Q: An exposed phenylalanine sits in a loop at this site, near a sheet that carries lysines. What protein is this, and what faces it?

A: The target is a cytochrome P460 domain-containing protein from Pseudomonadota, possibly a single domain of it, and the binder is a three-helix miniprotein. All structures and effects here are computed, with no laboratory measurement behind them.

Q: The target's sequence is: MAIAGCTLQSDSGAGSSAATGQPLPFSGKDSMAYAAKLWRGMQQANLVGSNRIMSTPYTGQHPHGAILDTIDRPFTLDGHTGYLIIKRNYGGEGVSKQAVANDPDKWLAAITVMYRREAGYDPENRNWFWAKYLPDGHLAKNPQGMALAGRVAKGANQGCIACHQSAPGGDYVFNHDRYR

The starting binder is: MSLREELLALFDQAFRRVKAAGADISREEFQSRINFLWFVGDDYLPGADDETRRLVREAYRELLRRFERLARRR

Structure prediction before any mutation:
Amino acid sequence: MAIAGCTLQSDSGAGSSAATGQPLPFSGKDSMAYAAKLWRGMQQANLVGSNRIMSTPYTGQHPHGAILDTIDRPFTLDGHTGYLIIKRNYGGEGVSKQAVANDPDKWLAAITVMYRREAGYDPENRNWFWAKYLPDGHLAKNPQGMALAGRVAKGANQGCIACHQSAPGGDYVFNHDRYR
Amino acid sequence: MSLREELLALFDQAFRRVKAAGADISREEFQSRINFLWFVGDDYLPGADDETRRLVREAYRELLRRFERLARRR
């Protein structure tokens, strides 16, 4: 029989990637759940949210200055200790280092995170888990509505790395300029 | 060059790199490259006004449409 089942797509229609369960590098159910757990752990450690530890704002990489700050450190989640990099993105018309230093919550637009997960998670990309959060801890989404949490596809970040300066540490990270 | 023009040029450059990789990349790999570009490019967007953000989102959607057409020709 073939299946008439396909013709009876649910009346909701259209949630394409989540409905198909395709193995997308971002926006998988497991990746979204892990991102939520990571947020809670970071929040408990005062690394995100209200009363978070602050660092010195700096101008982002050329050519165009977003204002950023960064905290990086070892971090333990569920018994695994991996390196955690938190980059806070500040934006809005009129943003500057001084404006952010004076009122960081006003200008905070997003928090981008890399966390080195356990061996076996994504060996081809050094086991980095990537997530972008809104200030309230919900995941940011691309224009298709896909949540930005998970892992990169094989080779995908190499093209994008050519658009950015290397960060200290030599990994897949773009985490420099905070010393300028 | 305006901030809008610079942001759109960044996305156009990314598209040319994906196109140069040819039709050999999978849909999953293309989607990952576009999502990672969006993920990284956000450092640039916080200084943009609402119209520029809208145009960049439209450019992102156009990249996906162009890739879908390219994938179907194979």

Each mutant is compared with the parent, the best design so far. What does lysine in place of the binder's Glu29 do?

A: Glu29, on helix 2, only grazes the target's Ala153 and Lys154. The predicted effect is negative. No reliable pose emerges, though repulsion from Lys154 is a plausible cause.

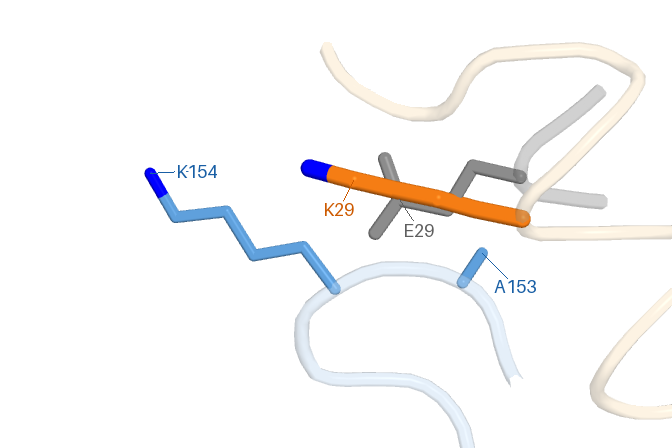
Lysine (orange) in place of Glu29 (gray), laid onto the parent's pose, with target residues Ala153 and Lys154 in blue. Throughout, dashed lines are the polar contacts of just the one model drawn; only those that persist from model to model count as bonds in the text.

Q: And leucine in place of Glu28, with glycine in place of Arg57?

A: Glu28 brushes the target's Gln22, Pro23, Pro25 and Ala153, while Arg57, on helix 3, rests on its Pro143. The pair is computed to be unfavorable. The pose is uncertain; glycine may cost both that packing and helix stability, but neither swap is isolated.

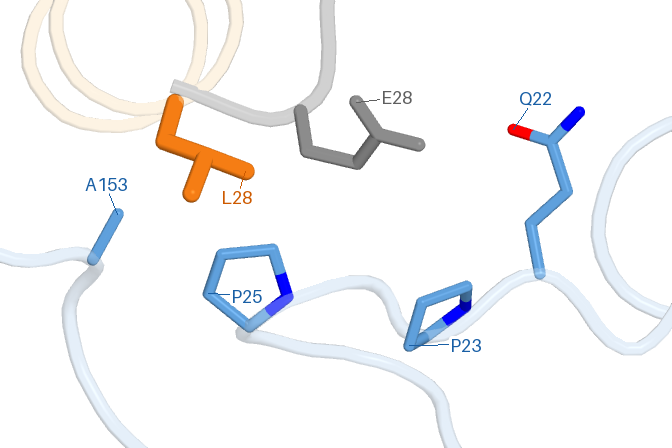
Leucine in place of Glu28, laid onto the parent's pose, near target Pro23, Pro25 and Ala153.

Q: What about isoleucine in place of Asn35 and glutamate in place of Tyr44?

A: Asn35 lies against the target's loop phenylalanine, Phe26, and hydrogen-bonds to its Asn142; Tyr44 has no lasting contact. Together they have a negative predicted effect. With no dependable pose, contacts cannot say which is responsible.

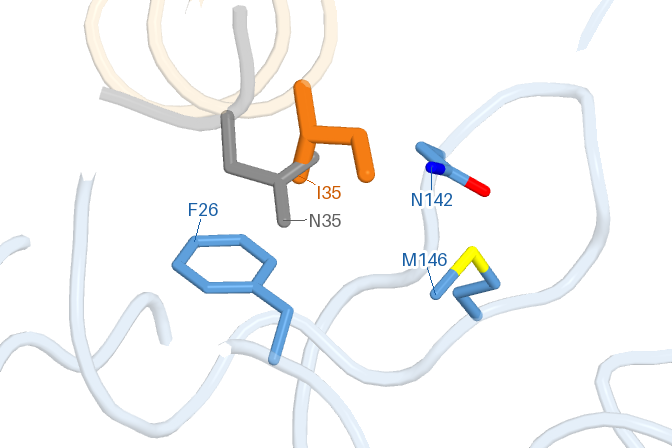
Isoleucine in place of Asn35, beside target Phe26, Asn142 and Met146.

Q: Serine in place of Asp43?

A: Asp43, late in helix 2, forms a salt bridge with the target's Lys87 and a hydrogen bond with its Asn89. The swap is computed to be favorable, and this becomes the parent. Serine only skims target Gly65, Asn89 and Lys132, while the binder's Val40 gains packing on Pro63. These contacts do not readily explain the gain.

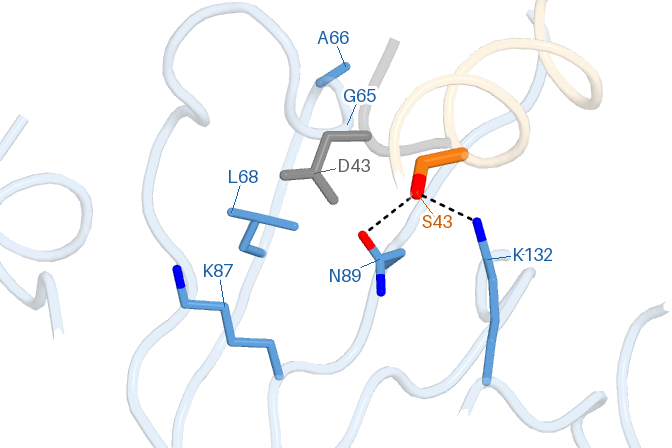
Serine in place of Asp43, near target Gly65, Lys87, Asn89 and Lys132.

Q: Tryptophan in place of Arg33, plus threonine in place of Ser43?

A: In this parent Arg33 has no steady partner, and Ser43 has just those faint contacts. The predicted effect is strongly negative. No trustworthy pose remains, leaving the cause open.

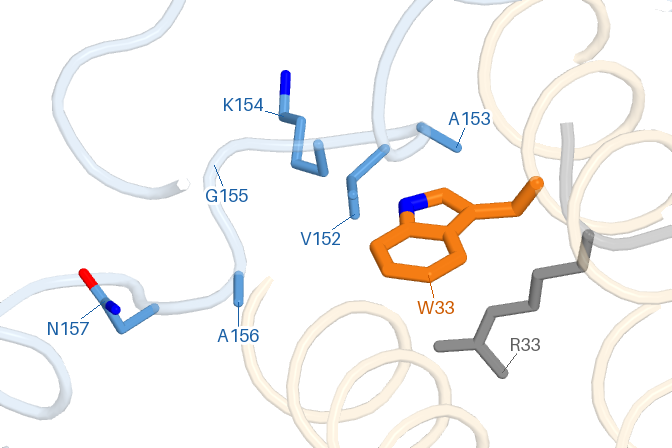
Tryptophan in place of Arg33, near the target stretch from Val152 to Asn157.

Q: Glutamate in place of Arg17, with leucine in place of Arg33?

A: Arg17, on helix 1, lightly touches the target's Asn157 and Gln158, and Arg33 still has no steady contact. This mutant is computed to be highly unfavorable. Its pose is unresolved, but losing Arg33 is common to both large drops.

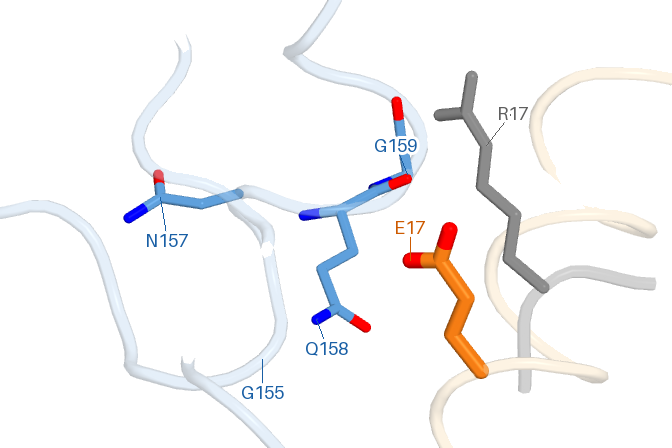
Glutamate in place of Arg17, near target Asn157, Gln158 and Gly159.

Q: What if tyrosine stands in place of both Phe36 and Phe39?

A: Both binder rings press on the target's Phe26 and Trp130. Phe36 also reaches Val152 and Cys160, and Phe39 reaches Thr112, Ala131, Lys132 and Leu148. The effect is predicted to be negative. There is no reliable pose, but this largely nonpolar patch may lack room or partners for an added hydroxyl.

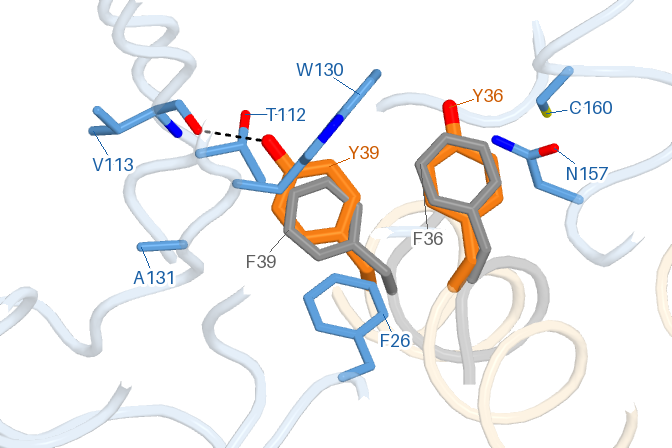
Tyrosines in place of Phe36 and Phe39, among target Phe26, Thr112, Trp130 and Cys160.

Q: Alanine in place of Gly41?

A: Gly41 sits in helix 2 without a stable target contact. The predicted effect is positive, so alanine is carried forward. It has no steady contact either, but the pose shifts: the binder's Glu6, Leu10 and Tyr44 gain packing on target Pro63, Ile161 and Ala66 respectively, while Ser32 and Val40 lose some. Alanine probably steadies the helix.

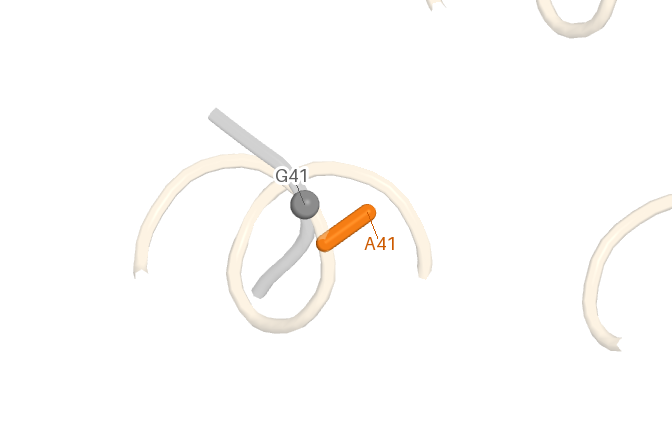
Alanine in place of Gly41, with no target residue close enough to draw.

Q: Valine in place of Asn35?

A: Asn35 now lies on the target's Phe26 and hydrogen-bonds to Ser27 and Asn142. The computed effect is neutral, and the parent stays. In a shifted pose, valine packs against Phe26 and Met146, perhaps making up for the lost hydrogen bonds.

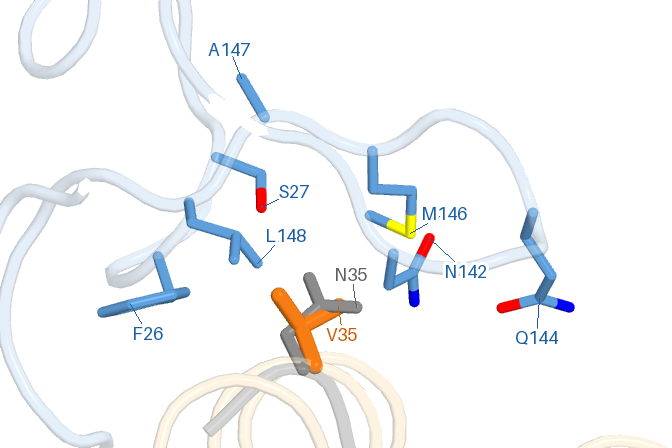
Valine in place of Asn35, near target Phe26, Ser27, Asn142 and Met146.

Q: Isoleucine in place of Phe39, along with phenylalanine in place of Tyr60?

A: Phe39 occupies its broad nonpolar patch. Tyr60, on helix 3, lies along the target's Asn142 to Gln144, hydrogen-bonding to both ends. The predicted effect is negligible, so neither is kept. Isoleucine retains only Phe26 and Leu148, and Phe60 packs without the hydrogen bonds. The pose moves, and new contacts, including the binder's Leu7 on target Pro63, may compensate.

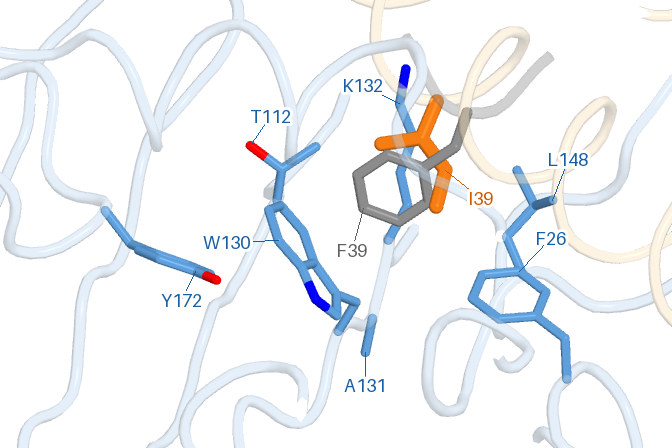
Isoleucine in place of Phe39, near target Phe26, Trp130 and Leu148.

Q: Isoleucine in place of Val40 and aspartate in place of Pro46?

A: Val40 touches the target's Ile161 and Tyr172. Pro46 rests on its Ala109 and makes a backbone hydrogen bond with Gly92. The pair is computed to be favorable, and both enter the parent. The pose shifts, with Ile40 still on Ile161, while Asp46 hydrogen-bonds to Asn89 and forms a salt bridge with Lys132. An acid plausibly suits this lysine-bearing sheet, though the credit cannot be divided.

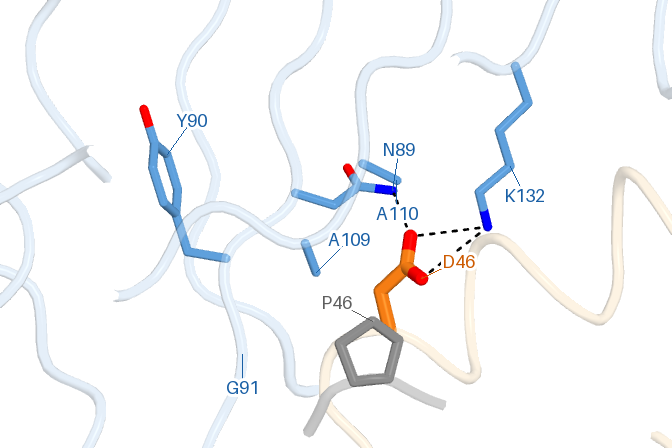
Aspartate in place of Pro46, near target Asn89, Ala109 and Lys132.

Q: Histidine in place of both Arg33 and Asn35?

A: Arg33 now hydrogen-bonds to the backbone of target Lys154 and lies across Gly155 and Ala156. Asn35 contacts Phe26, Ser27, Asn142 and Met146. A large negative effect is predicted. His33 keeps only Ala156, His35 loses Ser27, and in the altered pose the binder's Gln31 lets go of Gln144 and Met146. Histidine may be too short at 33 or too bulky at 35.

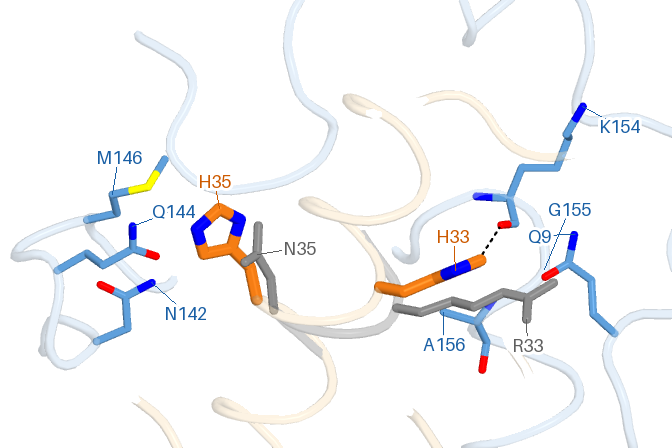
Histidines in place of Arg33 and Asn35, near target Asn142, Met146, Lys154 and Ala156.

Q: Phenylalanine in place of Leu64?

A: Leu64, on helix 3, leans on the target's Gln144. The swap is computed to be unfavorable. The ring still meets Gln144, but the binder's Gln31 loses its hydrogen bond to that residue and Arg33 slips off Ala156. Crowding around Gln144 is a possible reason.

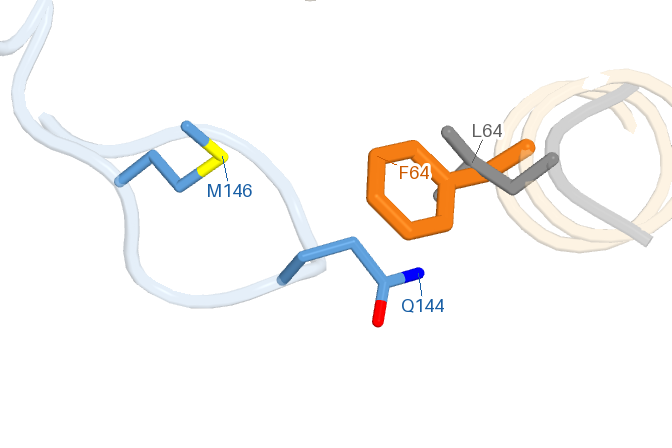
Phenylalanine in place of Leu64, near target Gln144 and Met146.

Q: Glutamate in place of Arg17, with aspartate in place of Ser43?

A: Arg17 hydrogen-bonds to the backbone of target Gln158, and Ser43 makes a backbone hydrogen bond to His64. Here the predicted effect is positive, giving a new parent. Glu17 packs against Gly159 and hydrogen-bonds to the backbone of Cys160, which the binder's Leu10 now touches too. Asp43 regains the Lys87 salt bridge and hydrogen-bonds to His64 and Asn89. Since removing this aspartate is favorable in the starting design, its value may depend on the pose, or Glu17 may supply the gain.

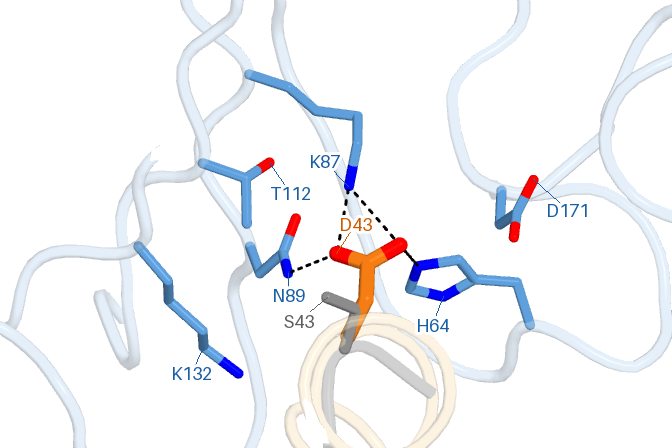
Aspartate in place of Ser43, near target His64, Lys87 and Asn89.

Q: Isoleucine in place of Gln31?

A: Gln31 lies against the target's Leu24 and Met146 and hydrogen-bonds to Gln144. Essentially no change is predicted, and the parent stands. Isoleucine keeps only Leu24, but a shift brings the binder's Ser32 against Phe26, possibly offsetting the loss.

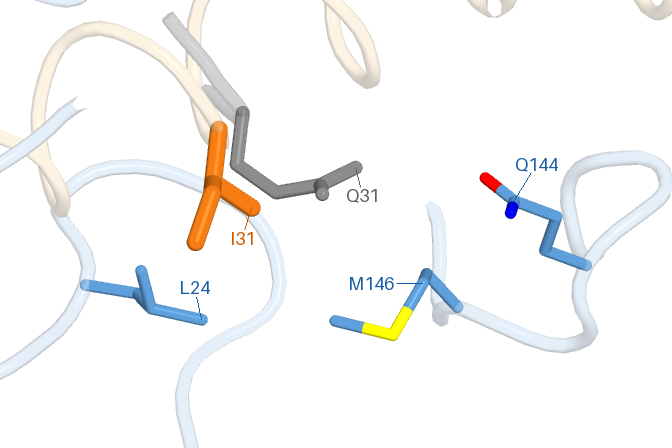
Isoleucine in place of Gln31, near target Leu24, Gln144 and Met146.

Q: Glutamate in place of Gln13?

A: Gln13, on helix 1, rests against the target's Cys160. The swap is computed to be neutral and is not kept. Glutamate merely grazes Cys160, suggesting that this contact contributes little.

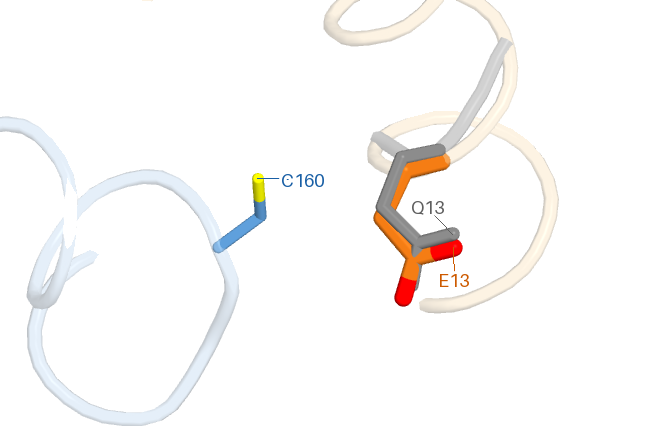
Glutamate in place of Gln13, beside target Cys160.

Q: Glutamate in place of Ser32?

A: Ser32 sits against the target's Pro25 and hydrogen-bonds to the backbone of Phe26. The predicted effect is negative. Glutamate touches Leu24 and Pro25 but lacks that hydrogen bond, and the binder's Gln31 loses Leu24. A small hydroxyl side chain probably fits this loop better.

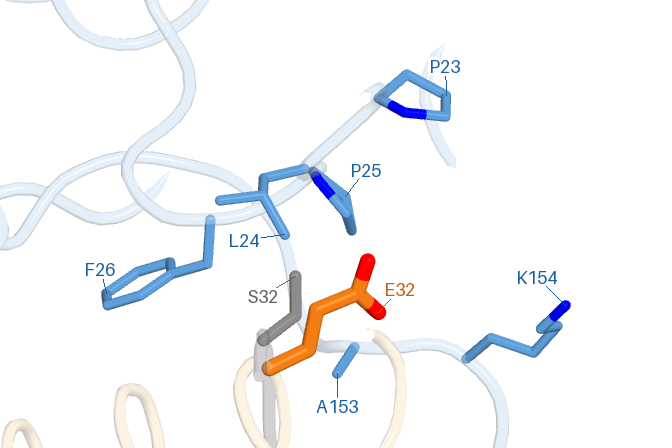
Glutamate in place of Ser32, near target Leu24, Pro25 and Phe26.

Q: Which design is best overall?

A: The one carrying Glu17, Ile40, Ala41 and Asp46, with Asp43 restored. Its predicted interface is confident and ranks far above the starting one. Its sequence is: MSLREELLALFDQAFREVKAAGADISREEFQSRINFLWFIADDYLDGADDETRRLVREAYRELLRRFERLARRR

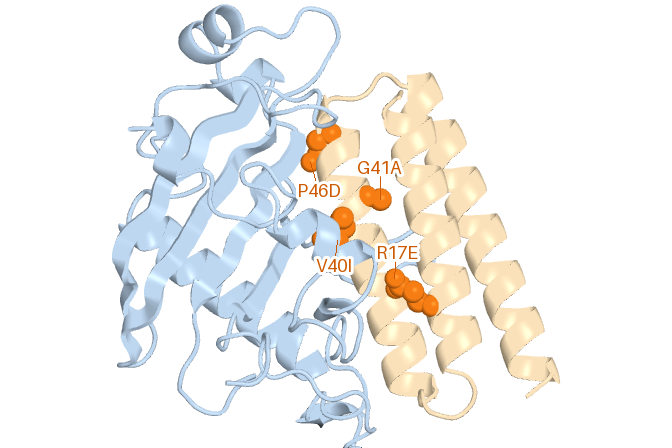
The final complex, with the target pale blue, the binder pale orange and side chains that differ from the start as orange spheres.

Q: So what does this target want from a binder?

A: The predictions favor a firm central helix, with alanine over glycine at 41, that sets nonpolar side chains at 36 and 39 against the target's Phe26 and Trp130. Phenylalanines serve there, and Trp38 covers the target's Pro143 alongside. Toward the helix's end, the best model places aspartates at 42 and 46 by target Lys132 and at 43 by Lys87, although the benefit at 43 may depend on context. Glu17 reaches the target's Cys160 backbone.

The predictions also favor a small serine at 32 and keeping Arg33: every mutant lacking that arginine fares far worse, though each has a second swap. Positions 13 and 31 tolerate the swaps tried, and 35 accepts valine. They argue against lysine at 29, glutamate at 32, phenylalanine at 64, and tyrosines together at 36 and 39.